# Shaping a minibinder for ATP synthase subunit delta

A lysine stands out at this site on ATP synthase subunit delta from Anaerostipes, offering both a positive tip and a long hydrocarbon stem. It lies near a methionine and a tyrosine, while another part of the site mixes charged and nonpolar residues.

Target: MNELTDNYAKVFFDLTIPEEYIHETKRICSECPEFVKALASPVVTKKEKHAVIERVIPGPVQSFFKVVTDNGEADSIFEIFASYDELVQRKNKVVKAVFAYVTKPDDRKIEDIKNMICRKYHKTGVNLQLKEDPSLIGGFILTVGDDVYDRSVKASITKLQNSLVRR

Starting binder, 83 residues with two helices: MSNEEIEAEIEIIQKEYLALEERIKALQKEKIKYVSKIIKSESEEEVKELQKKNEKVFKEDVAVARQRDEKYSIIQSLKILLL

Predicted starting complex, target first:
Amino acid sequence: MNELTDNYAKVFFDLTIPEEYIHETKRICSECPEFVKALASPVVTKKEKHAVIERVIPGPVQSFFKVVTDNGEADSIFEIFASYDELVQRKNKVVKAVFAYVTKPDDRKIEDIKNMICRKYHKTGVNLQLKEDPSLIGGFILTVGDDVYDRSVKASITKLQNSLVRR
Amino acid sequence: MSNEEIEAEIEIIQKEYLALEERIKALQKEKIKYVSKIIKSESEEEVKELQKKNEKVFKEDVAVARQRDEKYSIIQSLKILLL
């Protein structure tokens, strides 16, 4: 039922629910397995299932859970979460960055830079532009959007000059 | 900052990050306990009391998680400076 779970995940994604409620809901489902079992049980009435949802699930998520449960798909909830996570990932997939250097980084260093950017910015990929800039004298400048990571020798010299001028 | 100074700062903030992670684990354990009791309860009055406690812990969990995420972001920025 990949198409069905994808359709539920699309609906869930379009609700634009704040992430803290989604994380809390996932934790409840994973850490309290009796909850999902109750929602999937054929011997629990619709009214009883709705009551448990209202008691346990954060308000913004309740309507979605009631629809999934009423349609008999509560036992697919983790597949729905996985498909939702894929939609979130696709939205935030790639970031642009510029790495200015004096000595060109080797391929291993380039991969390390990309991995560090992915970790910092929660991305799955990096469009990394390499720029040679001898005016740095040494070190590097990494730019990611509005963020600048300046470890150039030029910056160190400027900082020293400014401290000598300050009285 | 020298690389040594950056590495020292990472170590300090990593300690703070780990303490926040432990606090989050404790809050999550407390929330699950309340949820389990809510599921099993037949008393509307008990459910209301447990929901109130659970909401308070949820709000604290969110606040502590934001602090933890802030520390993680700083650690990653400092690591980038060590490139």
């Amino acid at each position: 039922m990949n198409e069905l779970t994808d359709n539920y995940a699309k609906v869930f994604f379009d609700l634009t629910i704040p992430e803290e409620y989604i994380h809390e809901t996932k934790r409840i489902c994973s850490e309290c397995p009796e909850f999902v079992k109750a929602l999937a049980s054929p011997v629990v009435t619709k009214k009883e299932k709705h009551a448990v949802i209202e008691r346990v699930i954060p308000g913004p998520v309740q309507s979605f859970f009631k629809v999934v449960t009423d349609n008999g798909e509560a036992d697919s909830i983790f597949e729905i979460f996985a498909s939702y996570d894929e939609l979130v990932q696709r939205k935030n997939k790639v970031v642009k960055a510029v790495f200015a250097y004096v000595t060109k980084p080797d391929d291993r260093k380039i991969e390390d830079i990309k991995n560090m950017i992915c970790r910092k910015y929660h991305k799955t990929g990096v469009n990394l532009q390499l720029k040679e800039d001898p005016s740095l004298i040494g070190g590097f400048i990494l730019t990611v959007g509005d963020d600048v990571y300046d470890r150039s020798v030029k910056a160190s010299i400027t900082k020293l000059q400014n401290s000598l001028v300050r009285r | 900052m020298s690389n040594e100074e950056i590495e020292a700062e990472i170590e300090i903030i990593q300690k703070e990050y780990l303490a926040l992670e432990e606090r989050i684990k404790a809050l999550q354990k407390e929330k699950i306990k309340y949820v389990s009791k809510i599921i099993k309860s037949e008393s509307e009055e008990e459910v209301k009391e447990l929901q109130k406690k659970n909401e308070k812990v949820f709000k604290e969990d969110v606040a502590v998680a934001r602090q933890r995420d802030e520390k993680y972001s700083i650690i990653q920025s400092l690591k980038i400076l060590l490139l």

All structures and binding changes here come from computation, not measurement. Each step alters the working design, the best so far. Residues belong to the binder unless assigned to the target.

## Around target E20, C32 and R55

Step 1 is V47F+Q51I+F58Q, in helix 2. V47 rests on target R55, Q51 hydrogen-bonds to that residue's backbone, and F58 lies against target E20, Y21 and E24. When these are applied, contact with the target should weaken, so the starting design stays. No reliable pose emerges. Losing both a hydrogen bond and an aromatic face may be responsible.

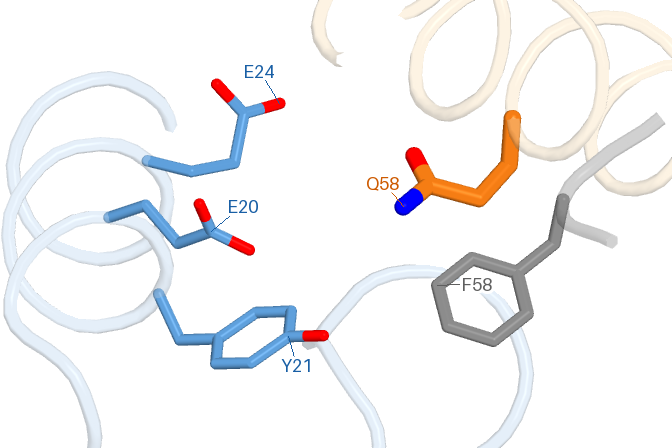
F58Q beside target E20, Y21 and E24, with the old side chain gray, the new one orange and target residues blue. Here and below, any dashes link polar atoms that lie close in one sampled model; the text counts only contacts that most of the models share.

Step 2 is S36K, in helix 1, where serine only grazes target C32 and E34. After S36K, predicted affinity is higher, and the substitution is kept. Lysine settles against target C32, probably thanks to its longer stem, although I39 loses touch with target V56.

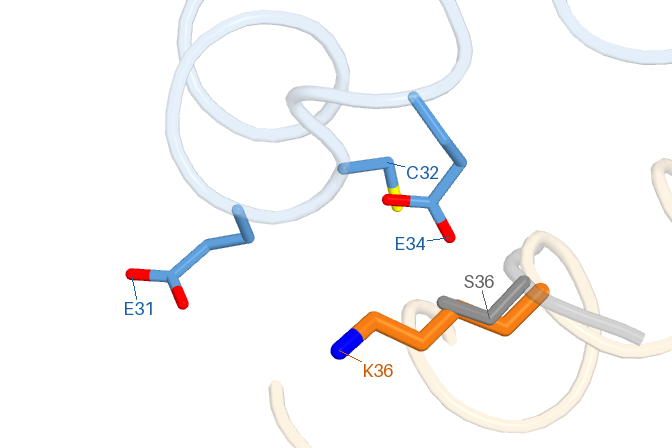
S36K beside target E31, C32 and E34.

Step 3 is I39L, a turn further along, where isoleucine now touches only target E34. The variant's modelled binding outperforms the working design, which it replaces. Leucine also reaches target F35 and V56, and I32 picks up target R27. Branching farther from the backbone seems to suit this nonpolar patch.

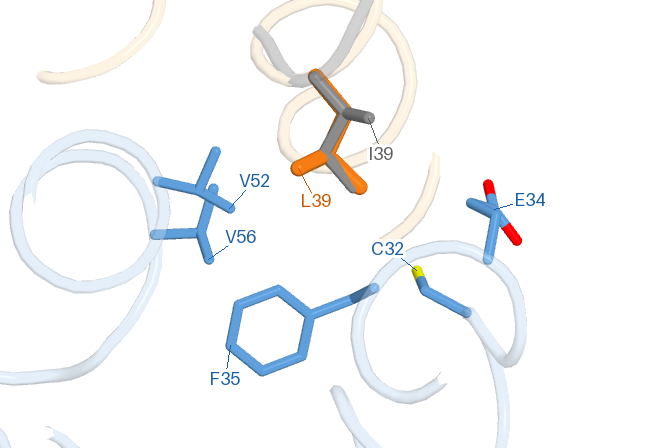
I39L among target C32, E34, F35, V52 and V56.

Step 4 is V62H, in helix 2, where valine leans on target E20. The substitution reduces predicted affinity and is dropped. Histidine touches the same glutamate, so the contacts leave the loss unexplained.

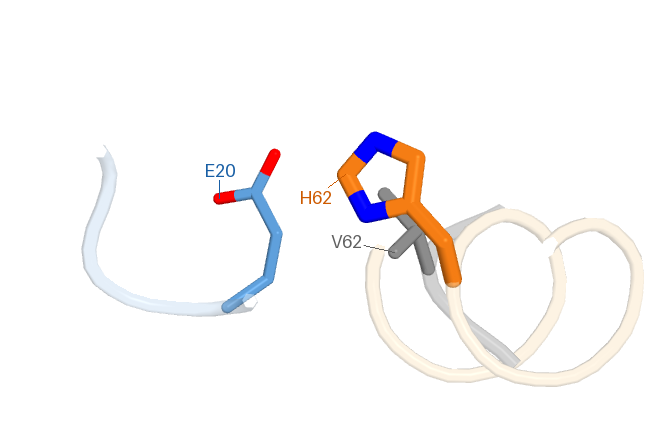
V62H beside target E20.

## The chain ends and the helix faces

Step 5 is M1H+F58Y+L83M. The backbone of M1 hydrogen-bonds to target R151, and F58 covers target E20, Y21 and E24. The terminal L83 contacts target K109, I113, M116 and F140. With this set applied, binding should weaken sharply, and it is discarded. The variant has no dependable pose, and blame cannot be divided among the three.

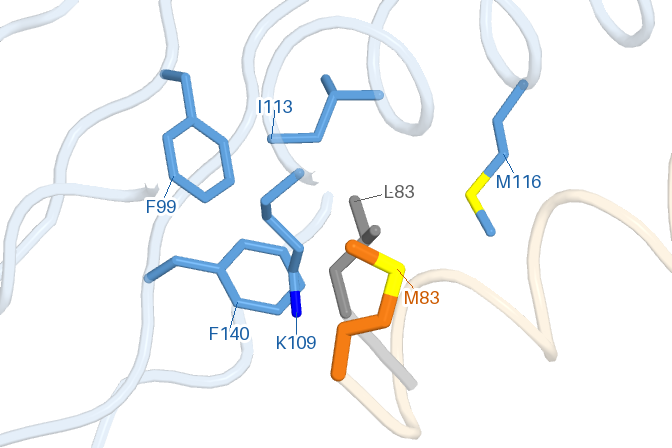
L83M, laid onto the earlier design's pose, with target F99, K109, I113, M116 and F140.

Step 6 is I38N+Q51D+L81Y. I38 lies on target R55 and V56, Q51 bonds to the target R55 backbone, and L81 meets target Y149 and R151. Afterwards, computed affinity is far lower, and the working design stands. No convincing pose is found. Possibly asparagine is too polar for its patch and aspartate too short to keep the hydrogen bond.

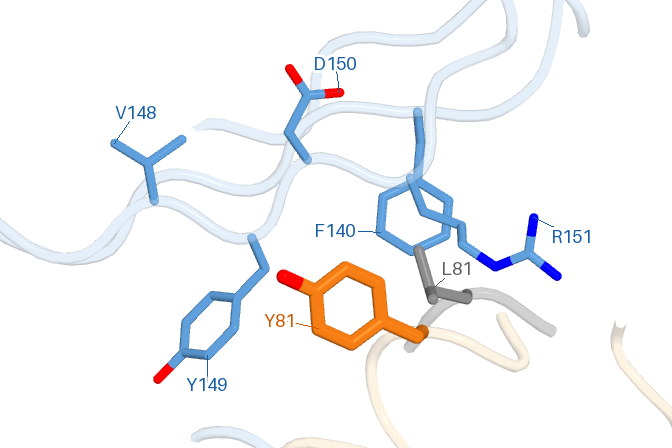
L81Y near target F140, V148, Y149, D150 and R151.

Step 7 is I6R+K36N+V47Q. I6 brushes target R151, K36 rests on target C32, and V47 on target R55. This variant is predicted to underperform the working design badly and is set aside. Its placement is uncertain, but shortening K36 may undo the gain of step 2, and R6 could repel target R151.

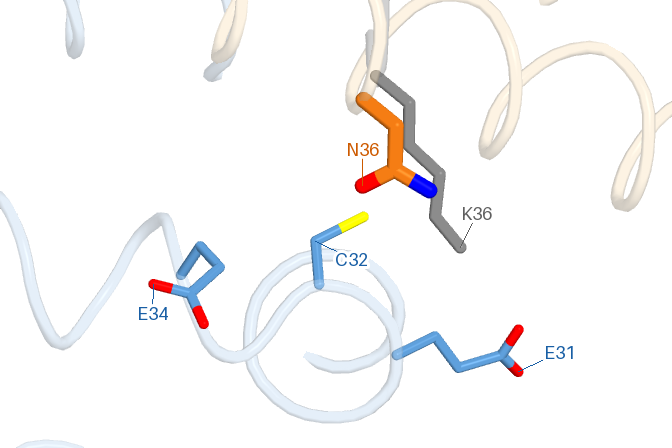
K36N beside target E31, C32 and E34.

Step 8 is I32S+L39F+Y72F+L83S. I32 contacts target R27, E31 and C32, while L39 meets target E34, F35 and V56. Y72 skims target R119, and L83 sits by target K109, I113, M116 and F140. The combination greatly reduces expected affinity and is rejected.

The binder shifts. F39 touches more target residues and S32 hydrogen-bonds to target E31, but F72 has no lasting partner, S83 only grazes target K109, and M1 and N3 release target R151. Trading two nonpolar anchors for serines probably outweighs the new contacts.

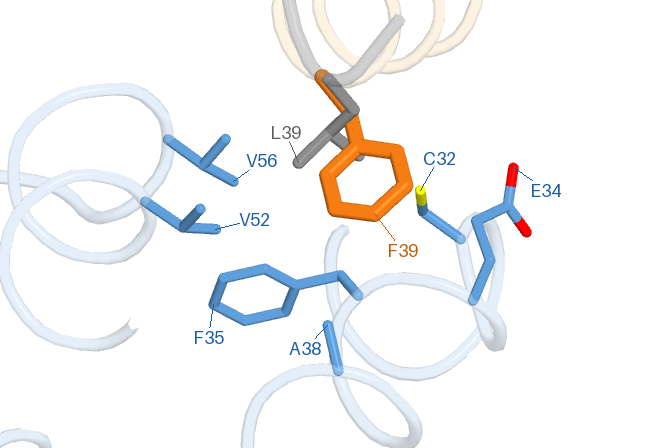
L39F among target C32, E34, F35, A38, V52 and V56.

## Target K120 and E24

Step 9 is D61E+S77D+L83M. D61 sits near the like-charged target E24, S77 hydrogen-bonds to target K120, and L83 holds the patch around target F140. When these are applied, binding should strengthen, and all three carry forward.

E61, though still near target E24, forms a salt bridge with target R27. D77 forms another with target K120 and hydrogen-bonds to target Y149, while M83 retains target I113, M116 and F140. The charge pairs plausibly drive the gain. L83M, also present in step 5, is evidently tolerable in this company.

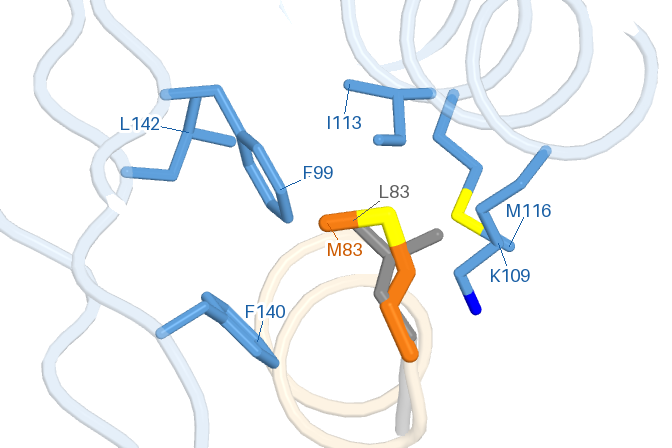
L83M among target F99, K109, I113, M116, F140 and L142.

Step 10 is K31G+V47I+Q76F. K31 pairs with target E24 but lies near the positive target R27. V47 touches target R55, and Q76 touches target K120. After the change, predicted affinity is higher, making this the working design.

G31 gives up both attraction and repulsion, and I47 stays on target R55. F76 spreads across target M116, I117, K120 and Y149, and Y72 and K79 gain contacts nearby, although D77 lets go of target Y149. The ring's broad nonpolar cover is the likeliest benefit, but it is not tested alone.

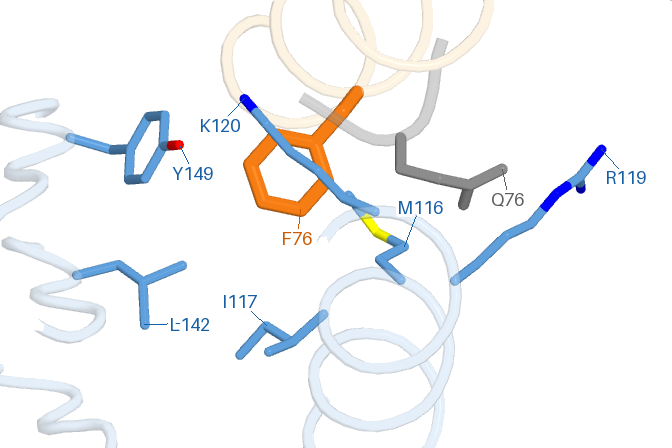
Q76F among target M116, I117, R119, K120, L142 and Y149.

Step 11 is L18D+E22A+N54K+A65K. Of the old residues, only N54 reaches the target, faintly, at E24. The variant's computed binding surpasses the working design, and all four are adopted.

K54 forms a salt bridge with target E24, rests on target V56 and hydrogen-bonds to its backbone. Giving that glutamate a partner again may explain the gain, since D18 and A22 make no lasting contact and K65 approaches the like-charged target R27.

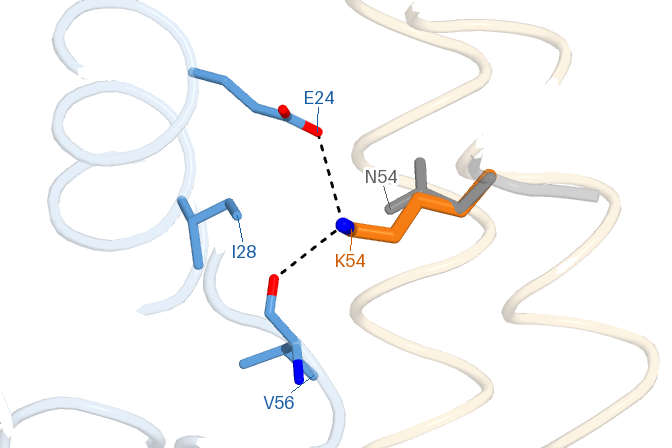
N54K beside target E24, I28 and V56.

Step 12 is Q28D+I32V+I38Y+F76Y. Q28 touches target R27, I32 spans target R27, I28, E31 and C32, and I38 meets target R55 and V56. F76 covers the patch beside target K120. These substitutions severely reduce predicted affinity and are not kept.

All three helix 1 positions disengage, Q51 loses its hydrogen bond, and Y76 no longer reaches target I117. The damage seems to center on helix 1, whose fit may depend closely on side-chain shape.

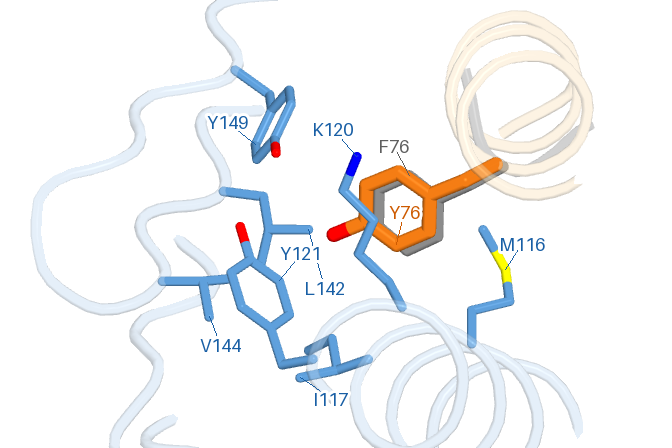
F76Y among target M116, I117, K120, Y121, L142, V144 and Y149.

## The periphery and target R151

Step 13 is N3E+E16Q+V57A, at positions now without stable target contacts. With these applied, binding should persist about unchanged, so the working design stays. The new residues are equally detached, and a salt bridge appearing between K65 and target E20 brings no clear benefit.

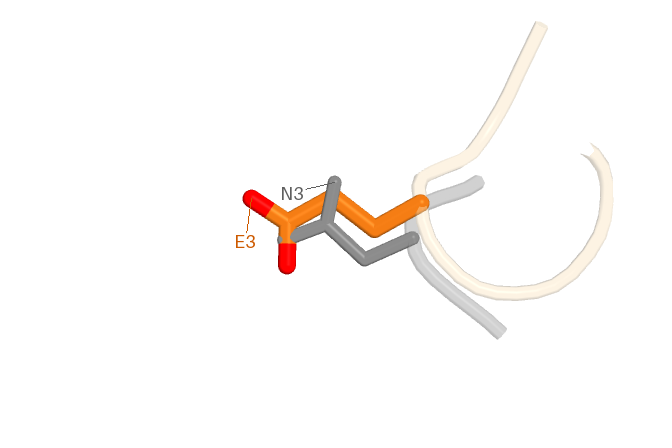
N3E, with no target residue close enough to draw.

Step 14 is K59D, replacing a helix 2 lysine that has no regular partner on the target. After K59D, modelled affinity is about the same, and lysine is retained. Aspartate also stays clear, which probably makes the charge reversal harmless.

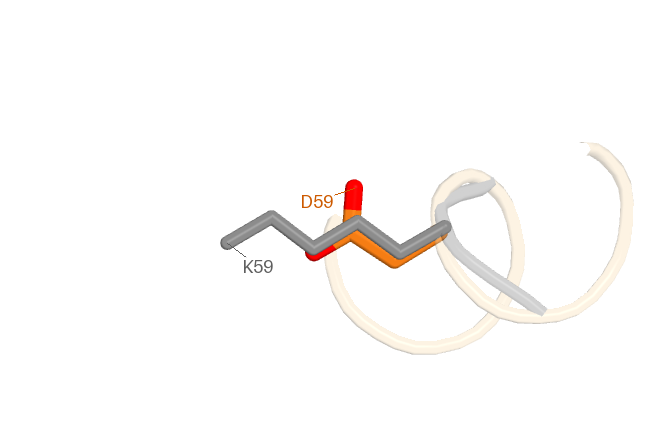
K59D, with no target residue near enough to show.

Step 15 is E42S+V64A+L81M. E42 and V64 lack persistent contacts, while L81 leans on target R151. The variant's predicted binding roughly parallels the working design, so it is not adopted. Methionine keeps that contact, apparently serving as well as leucine, and the other two remain disengaged.

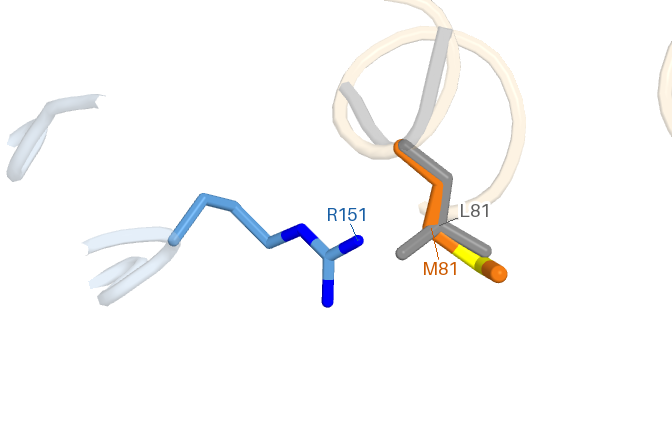
L81M beside target R151.

## What the target wants

The best design overall comes from step 11. It has a confidently modelled interface and is predicted to bind far better than the start. It carries L18D+E22A+K31G+S36K+I39L+V47I+N54K+D61E+A65K+Q76F+S77D+L83M.

Final sequence: MSNEEIEAEIEIIQKEYDALEARIKALQKEGIKYVKKILKSESEEEIKELQKKKEKVFKEEVAVKRQRDEKYSIIFDLKILLM

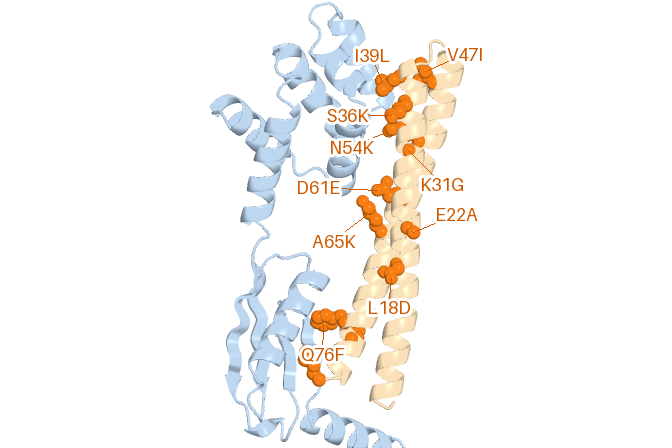
The final complex, with the target pale blue, the binder pale orange and side chains that differ from the start as orange spheres.

The predictions favor nonpolar cover of two regions. Around target C32, F35, R55 and V56, that means aliphatic side chains at binder positions 32, 35, 38, 39 and 47, plus a long stem at 36. Only K36 and L39 show gains on their own. Around target I113, M116, K120 and F140, it means a ring at 76 and hydrophobic residues at 80 and 83.

Between these regions, the favored design keeps F58 against target Y21 and pairs K54 with target E24 and E61 with target R27. Q51 hydrogen-bonds to the target R55 backbone, and S73 to target K120.

The predictions disfavor histidine at 62 and combinations that shrink the nonpolar anchors, make them polar, or replace F58 or Q51. Changes confined to positions out of the target's reach appear to offer little.